Side-chain swaps in a minibinder against FliT

The target was the flagellar protein FliT from Chloroflexota. Its binding site ran along several helices, where hydrophobic side chains lay beside acidic patches, and continued onto the C-terminal tail.

Target sequence: MKSWVDLGRYNCDQLRSLVSDLLKRVEELEKDITLQRGTPAGIREAYSITKRMQSDWEQIDRMELTIQKQSEYIGMLAEHIQKLSIILEEHGLGDYAPKF

The binder had 81 residues in two helices, the first mainly following the target's tail and the second lying against its helices.

Starting binder sequence: SEERRRRRARIDRQVRELNERTEREMKALQERYERAQAAVRKATTPEEKRRALEQARAAQLAMVRVLRRYLEELLPLLDQL

This is the structural model for those sequences.
């Protein structure tokens, strides 16, 4: 695994590439979360109330599982960003790495 | 040179300010997310639980957008080195 960029040994292109890759991954996660935004309101169906309520719990269980998986991925991305900030601090950029 | 030293100091200050702002925003959003998850655990109806999960998802989306902004603002600072 390639170590995080040392500003004294690497040009800005290498560091820029790393930031760009992280940005791409964050944008992909944003899209995934957005696609799970709410269900259409007011859809009326000719189904029984009991069947409708069973479907609601199943939808909620899937939503909860997805949120848990995305929380893990957000944590992984925040950790990578914190490692990037620590590298920058070690080379005199930034006084304090952000804590997430 | 003096110009290089001044540029490095300016970029350093800007990175510090970006780190501090991002930390503040992420801490607040983490607290918001945790409150939503507490509401999920307390919900007794599908409507209550869906509402709480939507709040949790909104907090997640805001967190991701803060991380995106951090990277978007960091990139041009690195270009100035």
């Amino acid at each position: 695994m390639k170590s995080w960029v040392d500003l004294g040994r690497y040009n800005c292109d290498q560091l820029r590439s790393l930031v760009s890759d992280l940005l791409k991954r964050v944008e992909e996660l944003e899209k995934d979360i957005t696609l799970q935004r709410g269900t259409p309101a007011g859809i009326r169906e000719a189904y029984s109330i009991t069947k409708r309520m069973q479907s609601d719990w199943e939808q909620i269980d899937r939503m909860e599982l997805t949120i848990q998986k995305q929380s893990e991925y957000i944590g992984m991305l925040a950790e990578h960003i914190q490692k990037l900030s620590i590298i920058l601090e070690e080379h005199g950029l930034g006084d304090y790495a952000p804590k997430f | 040179s003096e110009e290089r030293r001044r540029r490095r100091a300016r970029i350093d200050r800007q990175v510090r300010e970006l780190n501090e702002r991002t930390e503040r925003e992420m801490k607040a959003l983490q607290e918001r997310y945790e409150r939503a998850q507490a509401a999920v655990r307390k919900a007794t109806t599908p409507e209550e639980k869906r509402r709480a999960l939507e709040q949790a998802r909104a907090a997640q989306l805001a967190m991701v957008r803060v991380l995106r902004r951090y990277l978007e603002e960091l990139l041009p600072l690195l270009d100035q080195l």

All structures and binding changes described here were computed, and none was measured in the lab. Each mutant was compared with the reference, the best design up to that point. Swaps always name binder residues, and the partners they touched belong to FliT.

The first mutant was Asp12Ser/Glu20Ile/Gln60Asn. Asp12 had touched the target's Leu93 and Gly94, Glu20 had no steady partner, and Gln60 had met Ile67 and Ile74. This variant showed better predicted binding and became the reference. Ser12 added a hydrogen bond to the backbone of FliT's Gly92, Ile20 settled against Tyr96, and Asn60 kept a bond to the Ile67 backbone while reaching Ser71. Shorter polar groups and a new hydrophobic contact may all have helped, though their shares could not be separated.

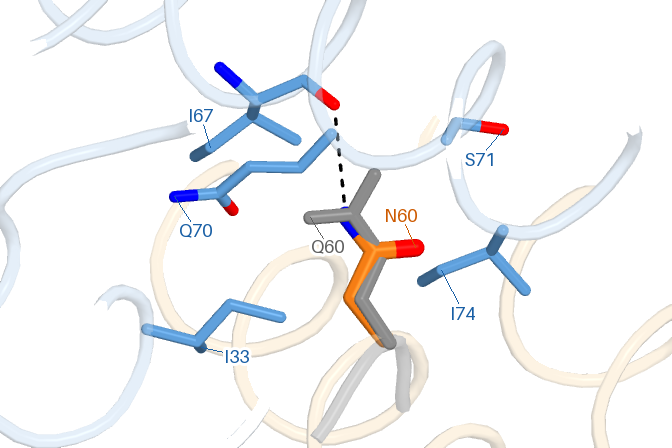
Gln60Asn near target Ile67, Ser71 and Ile74, with the old side chain gray, the new one orange and target residues blue. The close-ups each come from a single predicted structure, whose polar contacts are dashed; a bond that most other predictions lack is treated as absent in the text.

Glu23Phe/Glu54Gln/Arg65Lys replaced a glutamate hydrogen-bonded to target Tyr96 and Lys99, another touching Met63, and an arginine paired with Glu30. In this variant, predicted recognition of the target was intact, and the reference stayed. Phe23 touched only Lys99, Gln54 remained on Met63, and Lys65 met Glu30 without a salt bridge, suggesting that the lost polar links were dispensable.

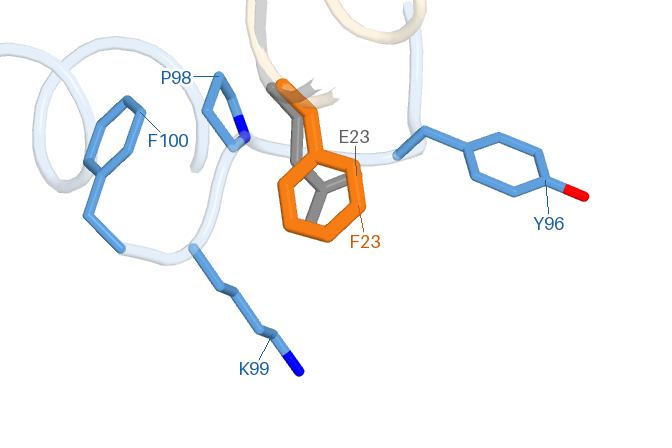
Glu23Phe beside target Tyr96, Pro98 and Lys99.

Next came Arg16Ile/Arg68Met/Leu81Lys. The arginines had formed salt bridges with target Asp95 and Glu30, respectively, and Leu81 had touched Cys12 and Leu93. The computed verdict was greatly worsened binding, and the mutant was dropped. The binder shifted, placing Ile16 on FliT's Leu93 and Tyr96, Met68 on Leu77 and Lys81 on His91. Losing both charge pairs may have unseated it, but no single swap could be blamed.

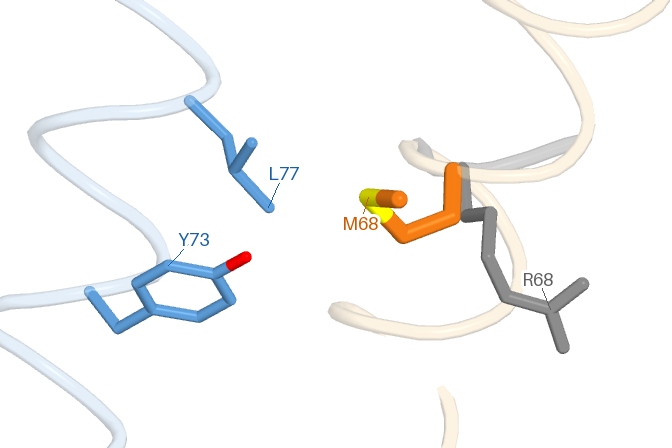
Arg68Met near target Tyr73 and Leu77, with the old binder overlaid on the new pose.

In Glu23Gln/Val64Ala/Leu67Met, Glu23 had held the target's tail, while Val64 and Leu67 had covered a hydrophobic stretch including Val26, Ile74 and Ile81. For predicted binding, the swaps were neutral and were not kept. Gln23 retained only FliT's Pro98. Ala64 lost Val26 and Ile74, but Met67 touched both, so the longer side chain may have compensated for the shorter one.

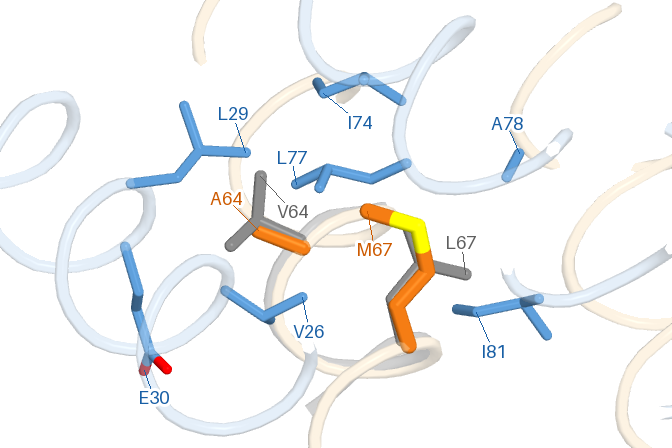
Leu67Met and Val64Ala among target Val26, Leu29, Ile74 and Ile81.

Asn19Ser/Ala28Pro/Pro46Arg followed. Asn19 had bonded to the backbone of target Tyr96, Ala28 had no regular partner, and Pro46 had rested on Asp56 and Trp57. The variant showed better predicted binding and became the reference. Ser19 kept the backbone bond, and Pro28 stayed off the interface. Arg46 formed a salt bridge with FliT's Asp56 and reached Ile60. A long, positive side chain plausibly suited this partly acidic, partly hydrophobic patch, although it was not tested alone.

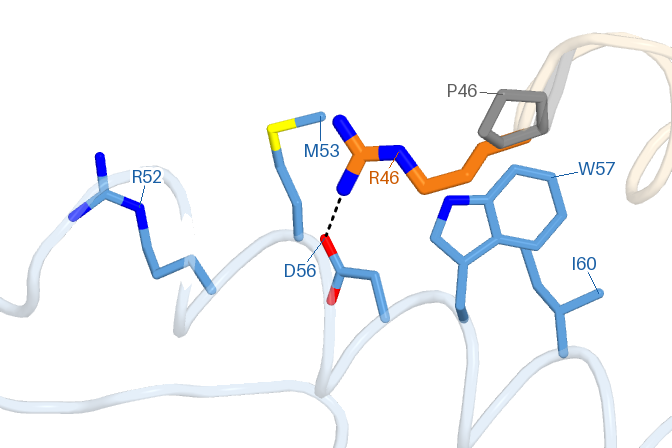
Pro46Arg beside target Asp56, Trp57 and Ile60.

Ile11Val/Gln30Ile/Gln37Met altered a glutamine bonded to the backbone of target Phe100, along with Ile11, which grazed Leu93, and Gln37, which grazed Ile67 and Gln68. Modelled recognition was intact, and the reference held. Val11 remained marginal, Met37 leaned on Gln68, and Ile30 touched Phe100 without the hydrogen bond, which apparently mattered little.

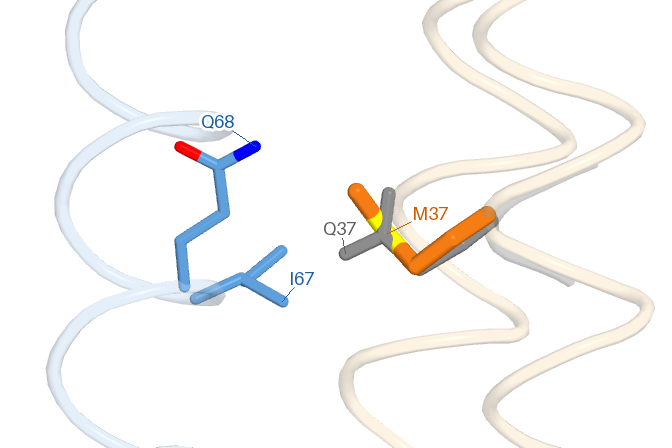
Gln37Met next to target Ile67 and Gln68.

Before the swaps Arg50Ala/Asn60Tyr/Leu75Glu, Arg50 had touched target Ile60, Asn60 had bonded to the Ile67 backbone, and Leu75 had lain against Arg16 and Val19. The predicted verdict was much worse binding, so the mutant was discarded. Tyr60 lost the backbone bond and lay against FliT's Ile33, Gln70 and Ile74. Ala50 scarcely reached Ile60, and Glu75 kept only Val19. A bulky ring in place of a compact amide, or a charge against a hydrophobic surface, could have been responsible.

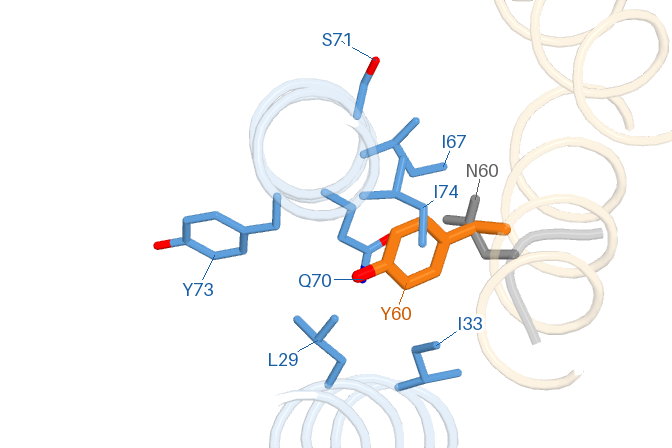
Asn60Tyr among target Ile33, Ile67, Gln70 and Ile74.

Arg8His/Glu34Asn/Asp79Asn changed an arginine bonded to the backbone of target His91, a glutamate without a steady partner, and an aspartate paired with Arg16. For computed binding, the set was neutral and was left behind. His8 rested on FliT's Gly92 and Leu93, and Asn79 traded the salt bridge for a hydrogen bond, which suggested that this charge pair was optional.

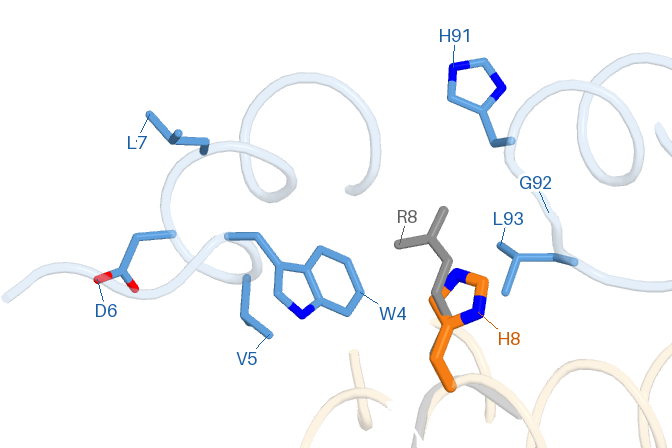
Arg8His near target His91, Gly92 and Leu93.

Arg8His/Met63Gln/Asp79Asn repeated two of those swaps and replaced Met63, which had brushed target Ile74. The variant showed unchanged predicted binding and was not adopted. Here His8 kept the bond to FliT's His91, Gln63 contacted Ile74, and Asn79 again bonded to Arg16. Similar outcomes with and without the His91 bond implied that it contributed little.

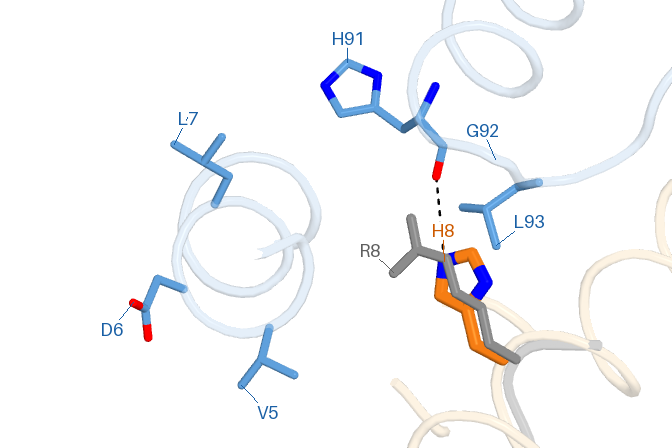
Arg8His with target Val5, Leu7, His91 and Leu93.

Gln30Ile/Asp79Asn/Gln80Glu revisited the partners of target Phe100 and Arg16, adding a swap at Gln80, which had no lasting contact. Predicted recognition was intact, leaving the reference in place. Ile30 stayed on Phe100. Asn79 hardly touched FliT's Arg16, but the backbone of binder Leu81 bonded to it, perhaps standing in for the salt bridge.

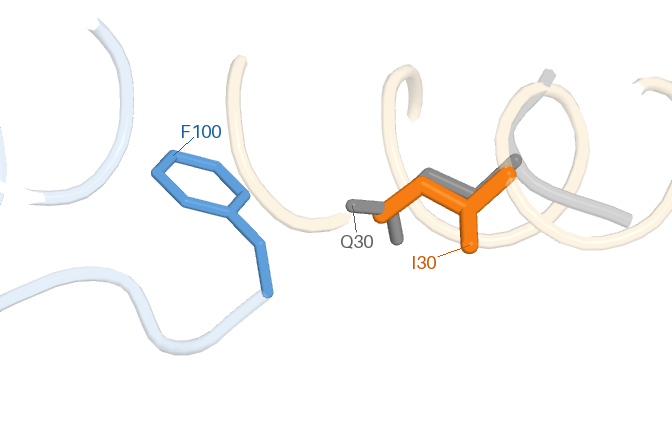
Gln30Ile beside target Phe100.

In Gln37Ile/Glu72Val/Leu81Met, Gln37 had skimmed target Ile67 and Gln68, Glu72 had touched Leu23 close to the like-charged Glu27, and Leu81 had met Leu93. The computed verdict was steady binding, and nothing was carried forward. Ile37 lost contact, while Val72 and Met81 kept their leucine partners. Removing a possible charge repulsion brought no evident gain.

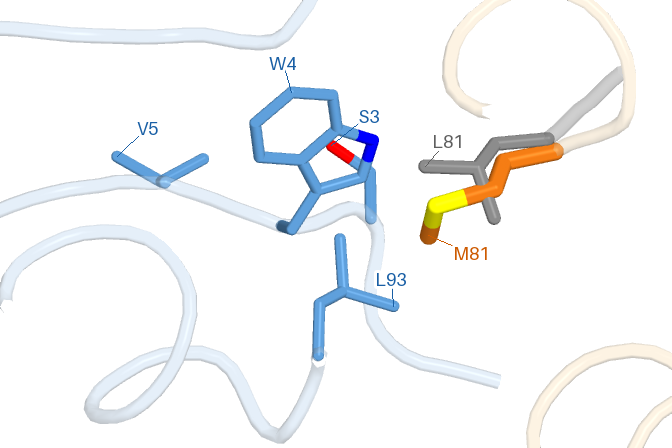
Leu81Met near target Trp4, Val5 and Leu93.

Arg8Glu/Ser19Asn/Leu67Phe replaced the residues bonded to the backbones of target His91 and Tyr96, plus a leucine lying on Ala78 and Ile81. For predicted binding, the swaps were neutral and were set aside. Glu8 lost its bond, whereas the restored Asn19 bonded to both Tyr96 and Ser85 of FliT. Phe67 additionally reached Leu77 and Phe100, so this site seemed to have room for a ring.

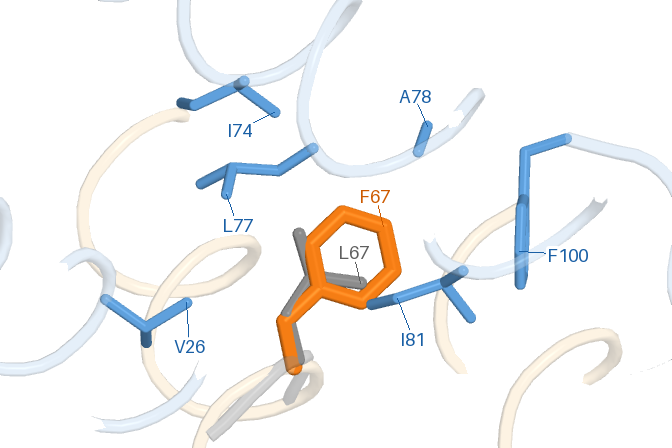
Leu67Phe among target Leu77, Ala78, Ile81 and Phe100.

With Glu54Gln/Ala56Lys/Arg57Lys, the first two positions had only brushed target Met63 and Ile67, while Arg57 had lain across Ile33, Gln36 and Ile67. The variant showed unchanged modelled binding, and the reference remained. Gln54 contacted FliT's Met63, Lys56 bonded to Gln68, and Lys57 bonded to the Gln36 backbone. Binder Val64 and Arg68 both lost target Val26, possibly offsetting these gains.

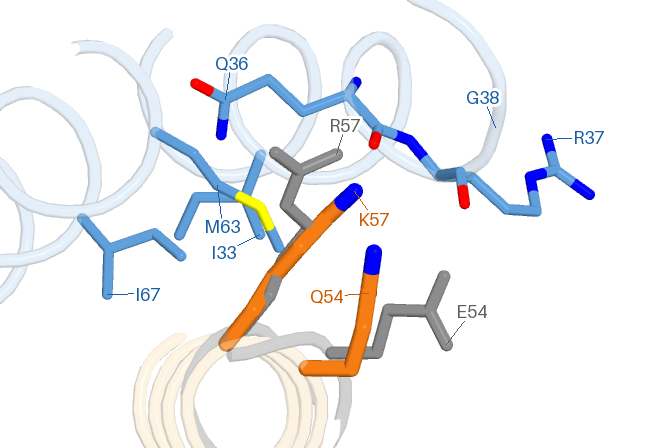
Arg57Lys and Glu54Gln near target Ile33, Gln36, Met63 and Ile67.

Ser19Lys/Lys27Pro/Leu67Ile changed a serine on target Tyr96 and Pro98, a lysine grazing Lys99, and the leucine on Ala78 and Ile81. Recognition was predicted to be intact, and the swaps were not retained. Lys19 left its old partners for a salt bridge with FliT's Glu89, Pro27 had no steady contact, and Ile67 touched Val26 and Ile81. The new charge pair may have balanced losses along the tail.

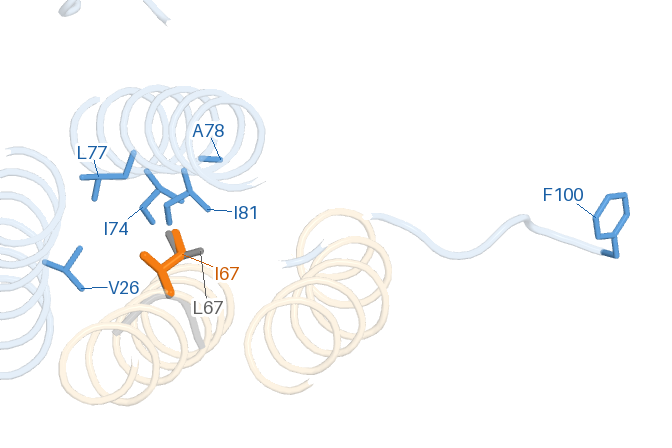
Leu67Ile among target Val26, Ala78 and Ile81.

In Val40Glu/Leu53Met/Glu54Asn, Leu53 had covered target Met63, Glu64 and Ile67, while Val40 just reached Glu64 and Glu54 just reached Met63. The modelled verdict was steady binding, so the reference stood. Met53 added FliT's Ile60, Glu40 sat against the like-charged Glu64, and Asn54 lost contact. Extra packing and repulsion may have cancelled, or both may have been minor.

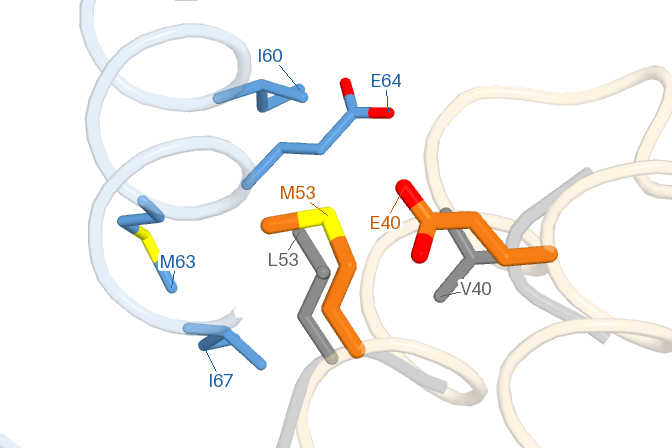
Leu53Met and Val40Glu beside target Ile60, Met63, Glu64 and Ile67.

Glu23Lys/Asn60Trp/Gln80His replaced the glutamate bonded to target Tyr96 and Lys99, the asparagine bonded to Ile67, and an unengaged glutamine. For predicted binding, the combination was severely detrimental, and it was dropped. The binder could not be placed reliably, so no new contacts could explain the result. Still, both mutants with a large aromatic residue at binder position 60 fared very poorly, suggesting limited room there.

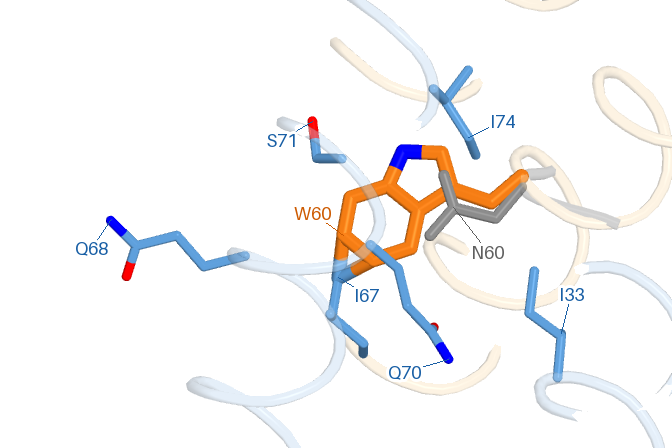
Asn60Trp with target Ile67, Gln70, Ser71 and Ile74.

Met26Arg/Val40Arg/Asp79Tyr changed a methionine resting on target Phe100, a valine grazing Glu64, and the aspartate paired with Arg16. The variant showed poorer predicted binding and was rejected. Arg40 gained a salt bridge with FliT's Glu64 and Tyr79 leaned on Arg16, but Arg26 lost Phe100. Binder Ser19 and Glu23 also lost their hydrogen bonds to target Tyr96. A looser hold on the tail probably outweighed the new charge pair.

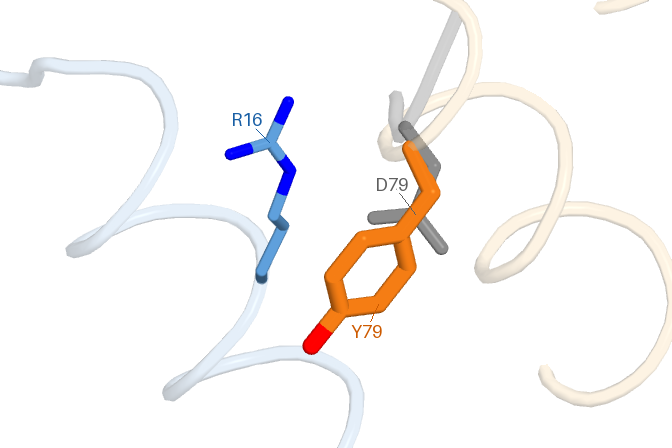
Asp79Tyr beside target Arg16.

In Ile11Phe/Ser12Arg/Arg16Lys, Ile11 had brushed target Leu93, Ser12 had bonded to the Gly92 and Gly94 backbones, and binder Arg16 had paired with Asp95. Computed recognition was intact, and the reference was unchanged. Phe11 lay against FliT's Leu88 and Leu93, Arg12 kept the Gly92 bond, and Lys16 moved to Tyr96. Added hydrophobic contact may have made up for the lost polar links.

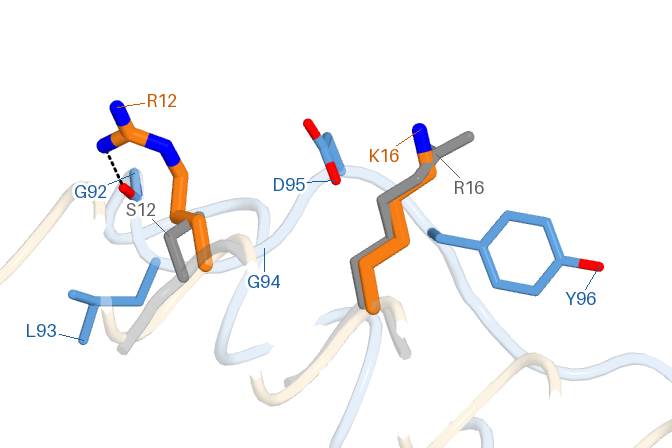
Ser12Arg and Arg16Lys along target Gly92, Leu93, Gly94, Asp95 and Tyr96.

The best design overall was Asp12Ser/Asn19Ser/Glu20Ile/Ala28Pro/Pro46Arg/Gln60Asn, combining the swaps of the first and fifth mutants. It was predicted to bind better than the starting design, with a confidently modelled interface.

Final binder sequence: SEERRRRRARISRQVRELSIRTEREMKPLQERYERAQAAVRKATTREEKRRALEQARAANLAMVRVLRRYLEELLPLLDQL

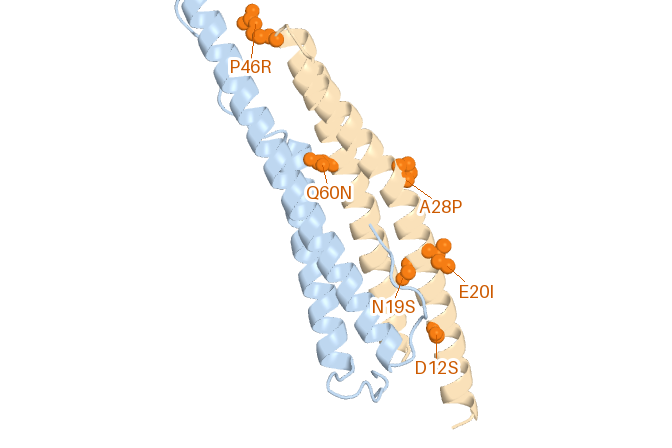
The final complex, with the target pale blue, the binder pale orange and the side chains that differ from the start as orange spheres.

The predictions favored a binder whose second helix laid a hydrophobic face along FliT's helices, through Leu53, Leu61, Val64, Leu67, Tyr70, Leu71, Leu74, Leu75 and Leu78. Several of these were never varied, so their role was inferred from contacts alone. Positions 53, 64 and 67 accepted other nonpolar side chains. Within that face, the favored design had a compact asparagine at 60, bonded to the backbone of target Ile67. Along it, positive side chains met FliT's acids: binder Arg46 paired with Asp56, Lys49 with Asp61 and Glu64, and Arg65 and Arg68 with Glu30.

On the first helix, the predictions favored serines at 12 and 19 bonding to the backbone of the target's tail, although larger polar residues were tolerated, and hydrophobic residues at 20 and 26 against target Tyr96 and Phe100. They disfavored mutants that combined a large ring at 60 with other swaps, put a charge in place of binder Met26 or Leu75, or removed binder Arg16 and Arg68 together. Each warning rested on grouped swaps rather than isolated ones. Extra contacts at the edge of the site seldom improved predicted binding, and preserving the hold on both the helices and the tail appeared to matter more.